Fitting a minibinder to a Pneumocystis tRNA-binding domain

The site on this tRNA-binding domain-containing protein from Pneumocystis mixes oily side chains with charged ones and exposed loop backbone. A binder has to cover the oily parts without stranding polar groups away from water. All structures and binding outcomes here were computed, and none has been tested experimentally.

Target sequence: MSADATVTPSVLDLRVGLIDKAIQHPDADNLYLLTIHCGDAEPRTVVSGLAKYIPIEALQHRLVVLLCNLKPIKFRGITSQAEYDKIIKAMVLAGSDAIHSKLELVEPPAESTPGTPAVFDGHVGAPLTLLPPKKKLWEQIQPGLRADASGEVGWVEGNGVWRALRVGTWTCKLPTLREVSIS

Starting binder, 73 residues: MDFEELLNPGDPKMKKGLRKMFEFLKHHGLPPDPENSLFRFFAYQILEYAEENPDATAEEFEEFVDYMLYYFQ

In silico complex, binder last:
Amino acid sequence: MSADATVTPSVLDLRVGLIDKAIQHPDADNLYLLTIHCGDAEPRTVVSGLAKYIPIEALQHRLVVLLCNLKPIKFRGITSQAEYDKIIKAMVLAGSDAIHSKLELVEPPAESTPGTPAVFDGHVGAPLTLLPPKKKLWEQIQPGLRADASGEVGWVEGNGVWRALRVGTWTCKLPTLREVSIS
Amino acid sequence: MDFEELLNPGDPKMKKGLRKMFEFLKHHGLPPDPENSLFRFFAYQILEYAEENPDATAEEFEEFVDYMLYYFQ
């Protein structure tokens, strides 16, 4: 494989985000279009299939954790291309059970400031500007991302050691789901 | 490309990516049915990508589908 034999989750650009606006996407019943502030001058657009799980009113002005350095992708609008052609370069982190009957957004600590990094214990270092798709870094890290029995979010290292995801000194959590994968 | 080609592609380079989309839909209880709006949305993205990138390799096509699904959740 690559010369980089040890993968650290510090390569992920994880930040606190604040959902400024959630609207129903016109092209599919399952889709929301989210506008999220995460410390940059301009907010980021997220297209996400949350409508099955979370009513739109529960998303407004909500704090989330964003992954900001995946390869951008274009989603094309069907109904109105001028309005709904979007370059998507962030995704919200969420936990779900194995049968996808329930999904919850990862919650940073209360009153976290948008743009603040979320960092895994013991994995200090600057994130990459972009996760190179050919290195498959997200794909290598994501299987270890989970919520534990208390609902705290973290990464399970290869030796089984738990590395909590923190904003400052406080952990990120799921509201009610426990022992589920995070993606 | 049209919907029938999407279900039975003549070009094998798209096969693995399309299987990933169909498996995703199946796991979410969403049949590959033109009356299902999410299926139409994903099919539209795939067809547009294929048209815009006629020289895409099998790996590039699969990568596009992977990222479409990562971002969707």
């Amino acid at each position: 494989m690559s010369a980089d034999a040890t993968v650290t989750p510090s390569v992920l650009d994880l930040r606190v985000g604040l959902i400024d606006k959630a609207i129903q996407h016109p092209d599919a019943d399952n889709l929301y279009l989210l506008t999220i502030h995460c410390g940059d001058a301009e907010p980021r657009t997220v297209v996400s299939g949350l409508a099955k799980y979370i009513p739109i009113e529960a998303l407004q002005h909500r704090l989330v954790v964003l992954l900001c350095n995946l390869k951008p992708i274009k989603f094309r609008g069907i109904t109105s291309q001028a309005e709904y052609d979007k370059i998507i370069k962030a995704m919200v982190l969420a936990g779900s059970d194995a049968i996808h009957s329930k999904l919850e957004l990862v919650e940073p600590p209360a009153e976290s400031t948008p743009g603040t990094p979320a960092v895994f214990d013991g994995h200090v270092g600057a994130p990459l500007t972009l996760l190179p798709p050919k290195k498959k870094l997200w794909e290598q890290i994501q299987p270890g991302l989970r919520a534990d029995a208390s609902g705290e979010v973290g990464w399970v290292e290869g030796n089984g050691v738990w590395r909590a995801l923190r904003v400052g000194t406080w952990t990120c959590k799921l509201p009610t789901l426990r022992e589920v994968s995070i993606s | 490309m049209d919907f029938e080609e999407l279900l039975n592609p003549g070009d094998p380079k798209m096969k693995k990516g399309l299987r990933k989309m169909f498996e995703f839909l199946k796991h979410h209880g969403l049949p590959p049915d033109p009356e299902n709006s999410l299926f139409r949305f994903f099919a539209y993205q795939i067809l547009e990508y294929a048209e815009e990138n006629p020289d895409a390799t099998a790996e590039e096509f699969e990568e596009f589908v992977d990222y479409m699904l990562y971002y969707f959740q």

The starting binder relied mainly on two helices. Its third laid Phe41, Tyr44 and Gln45 along the target's Phe75 to Ile78 stretch. Its fourth set Tyr71 among the target's Leu70, Ile73, Phe75, Ile88 and Met91.

The first variant, Phe41Arg with Tyr44Ser, scored far below the starting design. The binder's Phe41 had rested against the target's Asp27, Leu31 and Phe75, and Tyr44 against Arg76 and Ile78. With both rings gone, no reliable bound arrangement emerged. Putting a charge beside oily residues may have contributed.

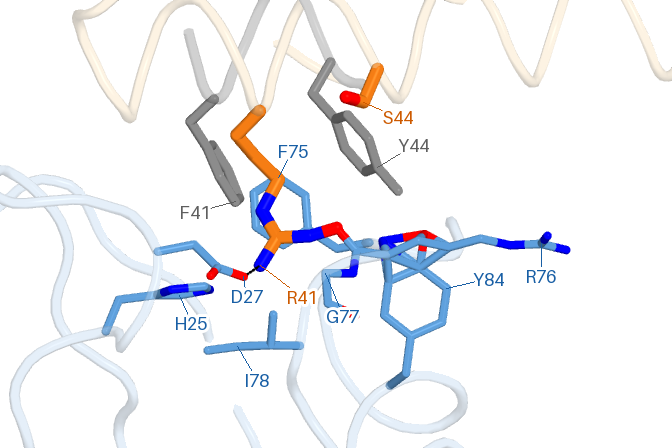
Phe41Arg and Tyr44Ser near the target's Asp27, Phe75, Arg76 and Ile78, with old side chains gray, new ones orange and target residues blue. Each close-up shows one of several predicted models, with close polar atoms joined by dashes; the text follows the consensus of the predictions, so the two can differ.

Glu48Tyr with Tyr70Arg scored below the start. Tyr48 still touched the target's Arg76, though without a complementary charge. Arg70 stayed against the target's Trp138 and turned a hydrogen bond with Glu139 into a salt bridge. Meanwhile, the binder's Tyr71 lost a hydrogen bond to the target backbone, so the new charge pair came with losses nearby.

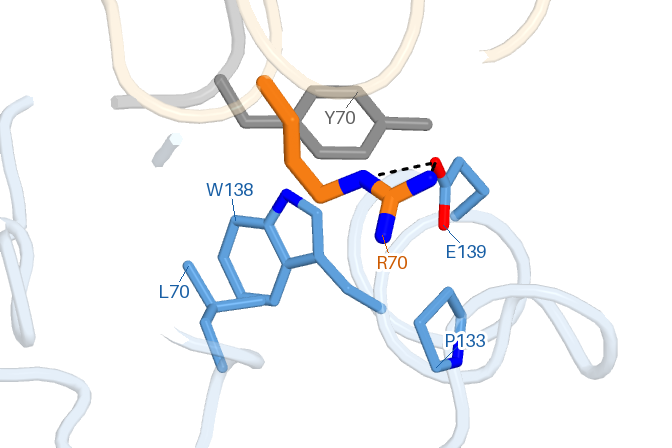
Tyr70Arg beside the target's Trp138 and Glu139.

Leu38Ile and Tyr70Pro together fell far below the start. Ile38 kept the target's Asn30 and added Leu31, but Pro70 gave up Trp138 and Glu139 and only grazed Met91. Proline also lacks the backbone hydrogen that holds a helix together, making it the likelier culprit.

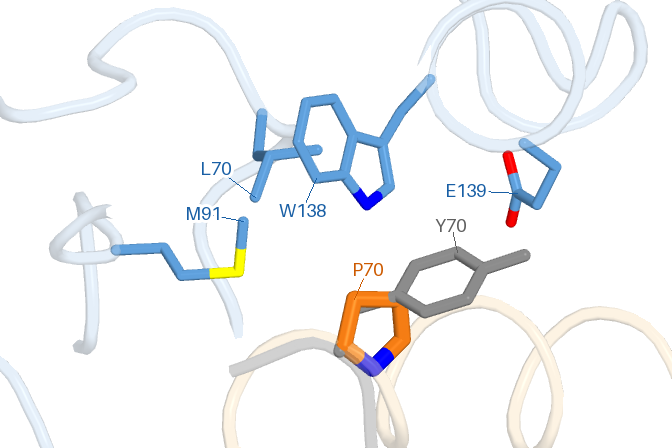
Tyr70Pro with the target's Met91, Trp138 and Glu139.

His27Ser with Tyr67Gln scored above the start, became the running best and was carried forward. Binder position 27 only brushed the target's Ile99 and His100, before and after. Gln67 kept the target's Lys71 and Pro133 but let go of Leu70, while the binder's Tyr71 traded a hydrogen bond to Leu70's backbone for one to Ile88's. These contacts did not clearly explain the gain.

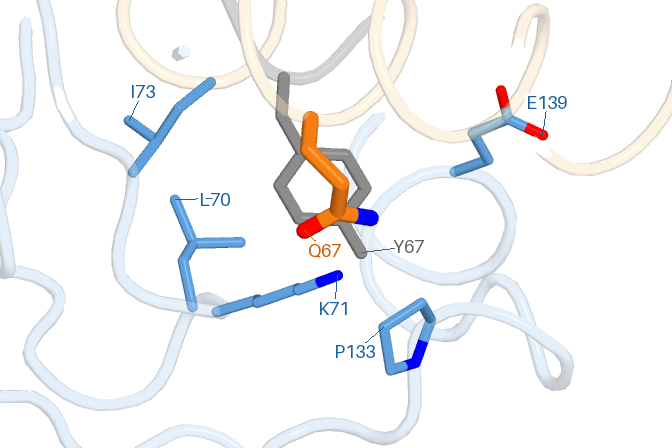
Tyr67Gln near the target's Leu70, Lys71 and Pro133.

Phe41Lys with Gln45Ser landed far below the running best. Phe41 had covered the target's His25, Leu31 and Phe75, while Gln45 had touched Phe75 and hydrogen-bonded to the backbone of Arg76. Again, a variant with a positive charge at binder position 41 and a shortened neighbor could not be placed reliably.

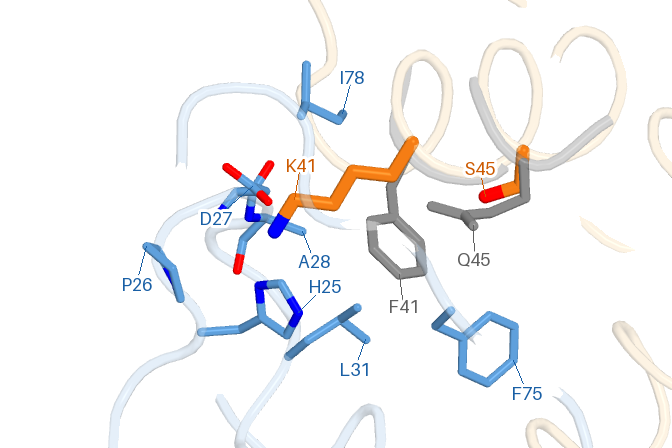
Phe41Lys and Gln45Ser laid onto the earlier design's pose, near the target's His25, Leu31 and Phe75.

Leu30Glu and Phe72Thr scored above the running best, and both were carried forward. In a binder loop, Leu30 had hardly reached the target's Asn30. Glutamate hydrogen-bonded to it and formed a salt bridge with the target's Lys52, a natural fit for that polar spot. Thr72 lost the target's Val47, kept Leu31 and Phe75, and made a backbone hydrogen bond with Gly49. Either mutation could have supplied the gain.

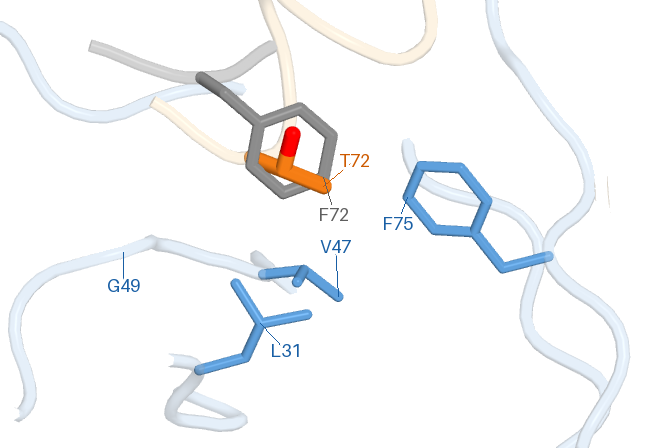
Phe72Thr among the target's Leu31, Val47, Gly49 and Phe75.

Phe41Tyr with Glu48Ala scored level with the running best and was not kept. Tyr41 retained the target's His25, Asp27, Ala28 and Leu31 but lost Phe75, and Ala48 scarcely reached Arg76. An added hydroxyl at 41 and a much shorter side chain at 48 both seemed tolerable.

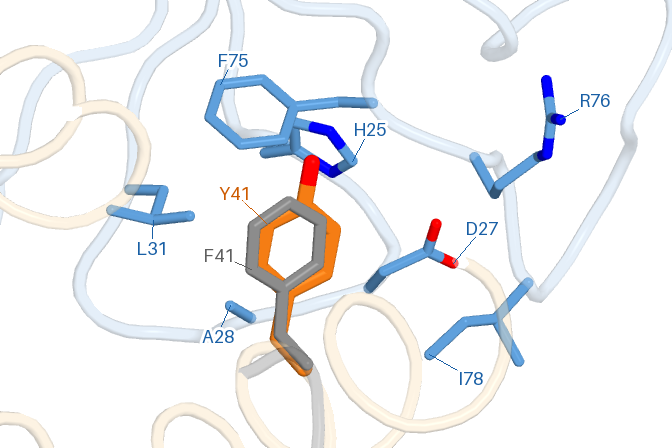
Phe41Tyr beside the target's His25, Asp27, Ala28, Leu31 and Phe75.

Tyr44Gln with Met68Phe came in below the running best. Gln44 held the target's Ile78 but lost Arg76, whose flat charged end can lie against a ring. Phe68 met the target's Phe75 just as methionine had, so its extra bulk brought no new partner.

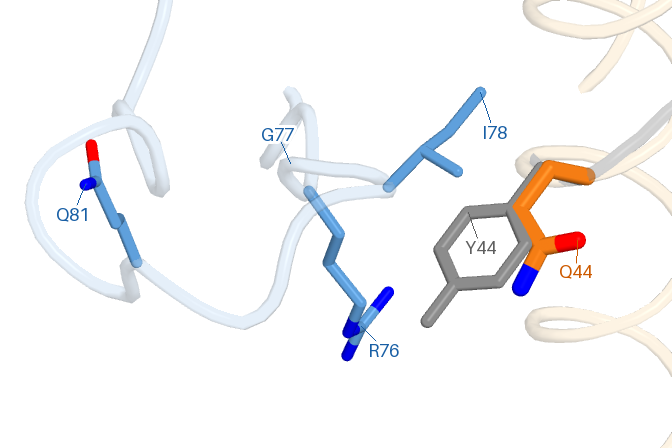
Tyr44Gln near the target's Arg76 and Ile78.

Gln45Tyr plus Gln73Arg also scored below the running best. Tyr45 added contact with the target's Ile78 and a hydrogen bond to Gly77's backbone, but the binder's Tyr44 and Glu48 lost hold of Arg76. At the binder's tip, Arg73 kept its backbone bonds to the target's Ser48 and Gly49 but lost the hydrogen bond to Ser183. The larger residues may have displaced more than they added.

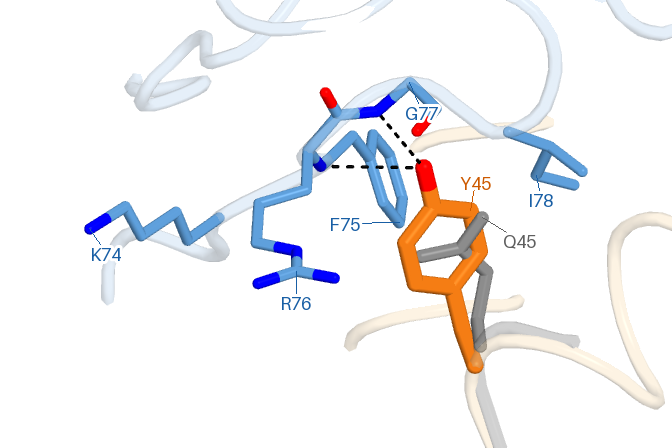
Gln45Tyr along the target's Phe75, Arg76, Gly77 and Ile78.

Phe41Val with Gln45Asn roughly matched the running best, which stayed in place. Val41 touched only the target's Phe75, while Asn45 preserved the hydrogen bond to Arg76's backbone. A ring at binder position 41 was evidently dispensable here, suggesting that the earlier losses involved the introduced charge or the accompanying serines.

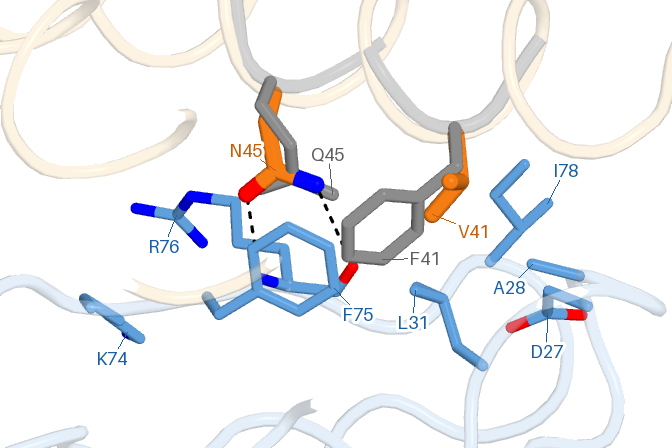
Phe41Val and Gln45Asn near the target's Leu31, Phe75 and Arg76.

Ser37Thr and Glu63Trp scored about even with the running best and were left behind. Thr37 preserved serine's hydrogen bond to the backbone of the target's Asp29. Trp63 reached beyond the target's Pro133 to Lys71 and Ile73, but the broader contact brought no net predicted benefit.

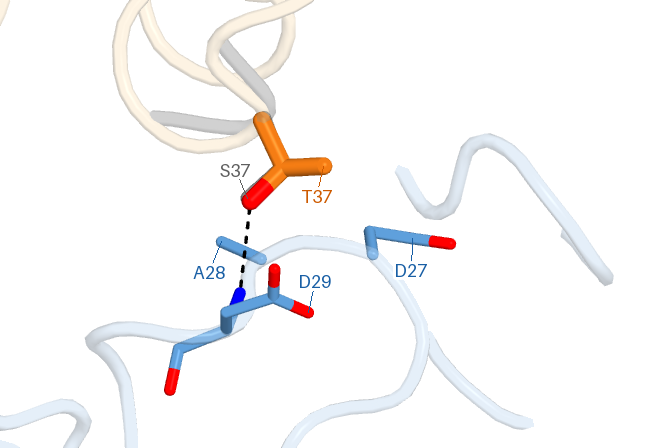
Ser37Thr beside the target's Asp27, Ala28 and Asp29.

His28Arg with Val65Ala likewise scored level and was not adopted. Arg28 still touched and hydrogen-bonded to the target's His100, although a backbone bond to Lys52 disappeared. Binder position 65 had no consistent target partner with either side chain.

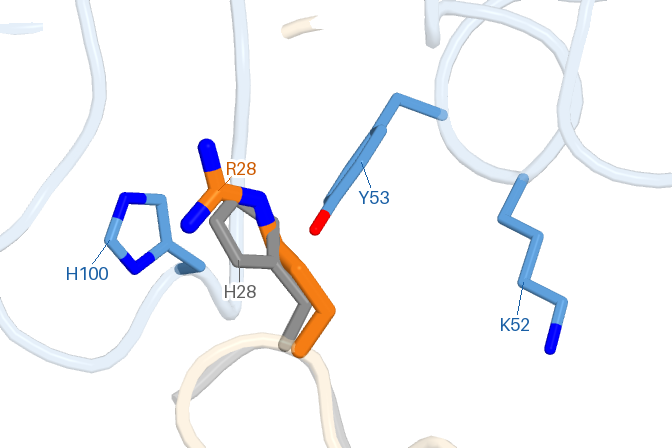
His28Arg near the target's Lys52 and His100.

Gln67Val with Met68Trp dropped far below the running best. Val67 settled against the target's Ile73, which glutamine had only brushed, and Trp68 added Ile73 to its Phe75 contact. The binder's Thr72 lost the target's Leu31, but the contacts hardly explained so large a drop. Crowding by tryptophan or valine's poor fit to helices may have mattered.

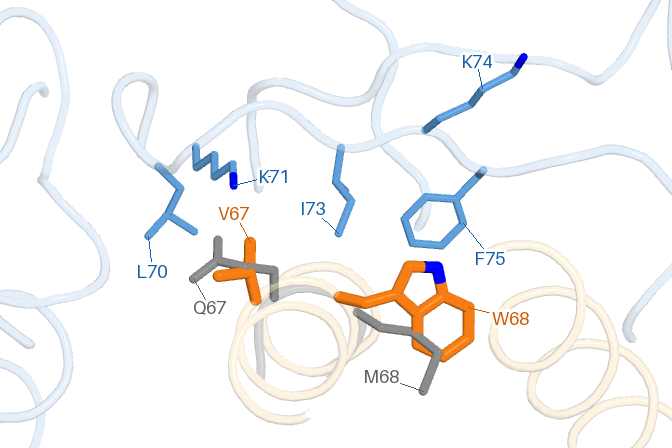
Met68Trp and Gln67Val near the target's Ile73 and Phe75.

Glu30Ile with Leu38Phe scored below the running best. Isoleucine could replace neither the hydrogen bond to the target's Asn30 nor the salt bridge with Lys52, and found no lasting contact. Phe38 reached the same target residues as leucine, Asn30 and Leu31.

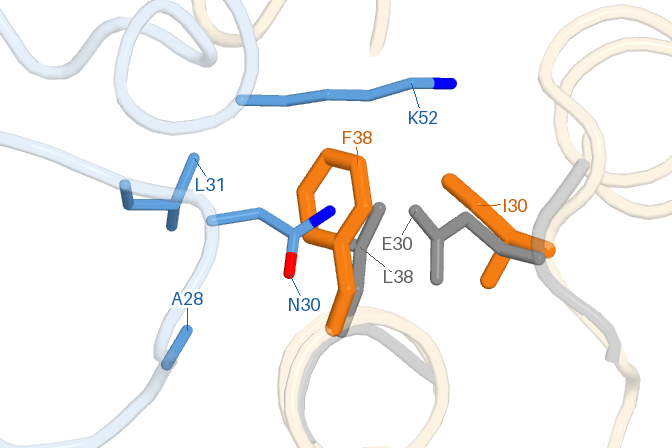
Leu38Phe and Glu30Ile with the target's Asn30, Leu31 and Lys52.

Glu30Lys and Arg40Met together scored below the running best as well. Lys30 only skimmed the target's Asn30 and carried the same charge as Lys52. Binder position 40 grazed the target's Ile78 either way, so the lost glutamate was the more plausible cause.

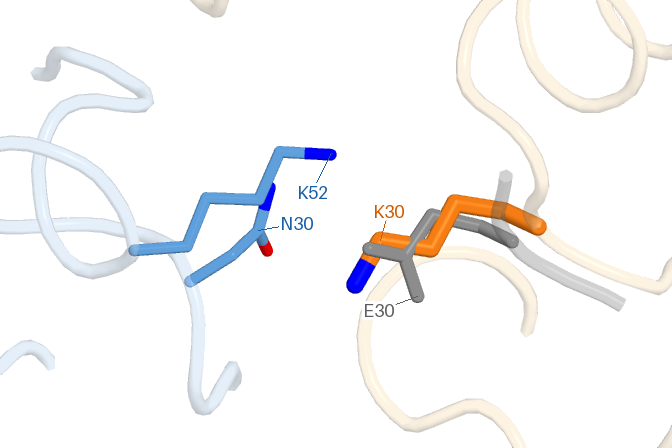
Glu30Lys near the target's Asn30 and Lys52.

Ser37Gly with Phe64Gln finished below the running best. Glycine lost the hydrogen bond to the target's Asp29 backbone and the close fit against Ala28, and may have loosened its helix. Gln64 still met the target's Ile73, but offered a polar amide to an oily partner.

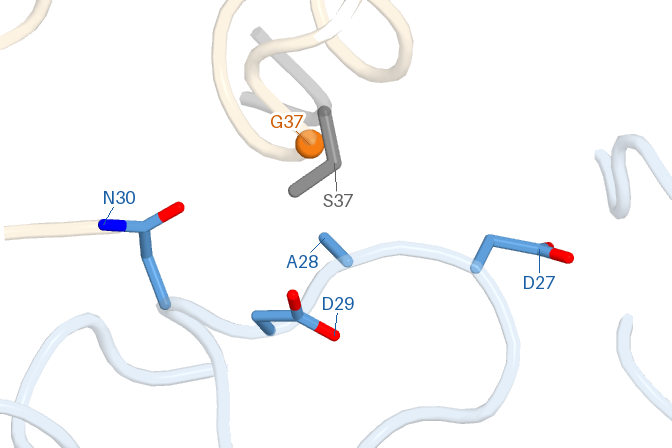
Ser37Gly beside the target's Asp27, Ala28, Asp29 and Asn30.

The best design overall carried His27Ser, Leu30Glu, Tyr67Gln and Phe72Thr. It scored above the start, and its interface was predicted with confidence.

Final binder: MDFEELLNPGDPKMKKGLRKMFEFLKSHGEPPDPENSLFRFFAYQILEYAEENPDATAEEFEEFVDQMLYYTQ

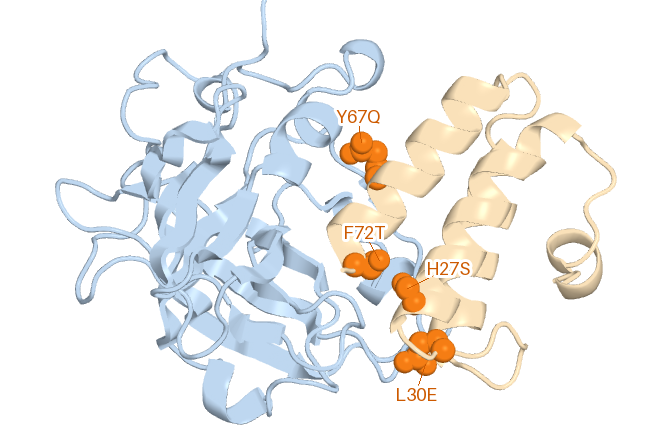
The whole final complex, with the target pale blue, the binder pale orange and side chains that differ from the start as orange spheres.

For this target, the predictions favor an oily center bordered by well-matched polar groups, though paired mutations leave each position's share uncertain. The binder's Tyr71, never varied, had the widest reach, lying among hydrophobic target residues while hydrogen-bonding to backbone. Around it, the models favor an uncharged, largely hydrophobic residue at 41, methionine at 68 against the target's Phe75, phenylalanine at 64 against Ile73, and tyrosines at 44 and 70 against Arg76 and Trp138.

At the edges, they favor glutamate at binder position 30 for the target's Asn30 and Lys52, a small hydroxyl at 37 for the Asp29 backbone, an amide at 45 for the Arg76 backbone, and glutamine at 73 for Ser183. Glutamine at 67 and threonine at 72 served in place of rings. The predictions argue against positive charge at 30 or 41, large rings at 68, and proline or glycine at the helical contacts 70 and 37. Extra contacts alone were a poor guide to predicted binding.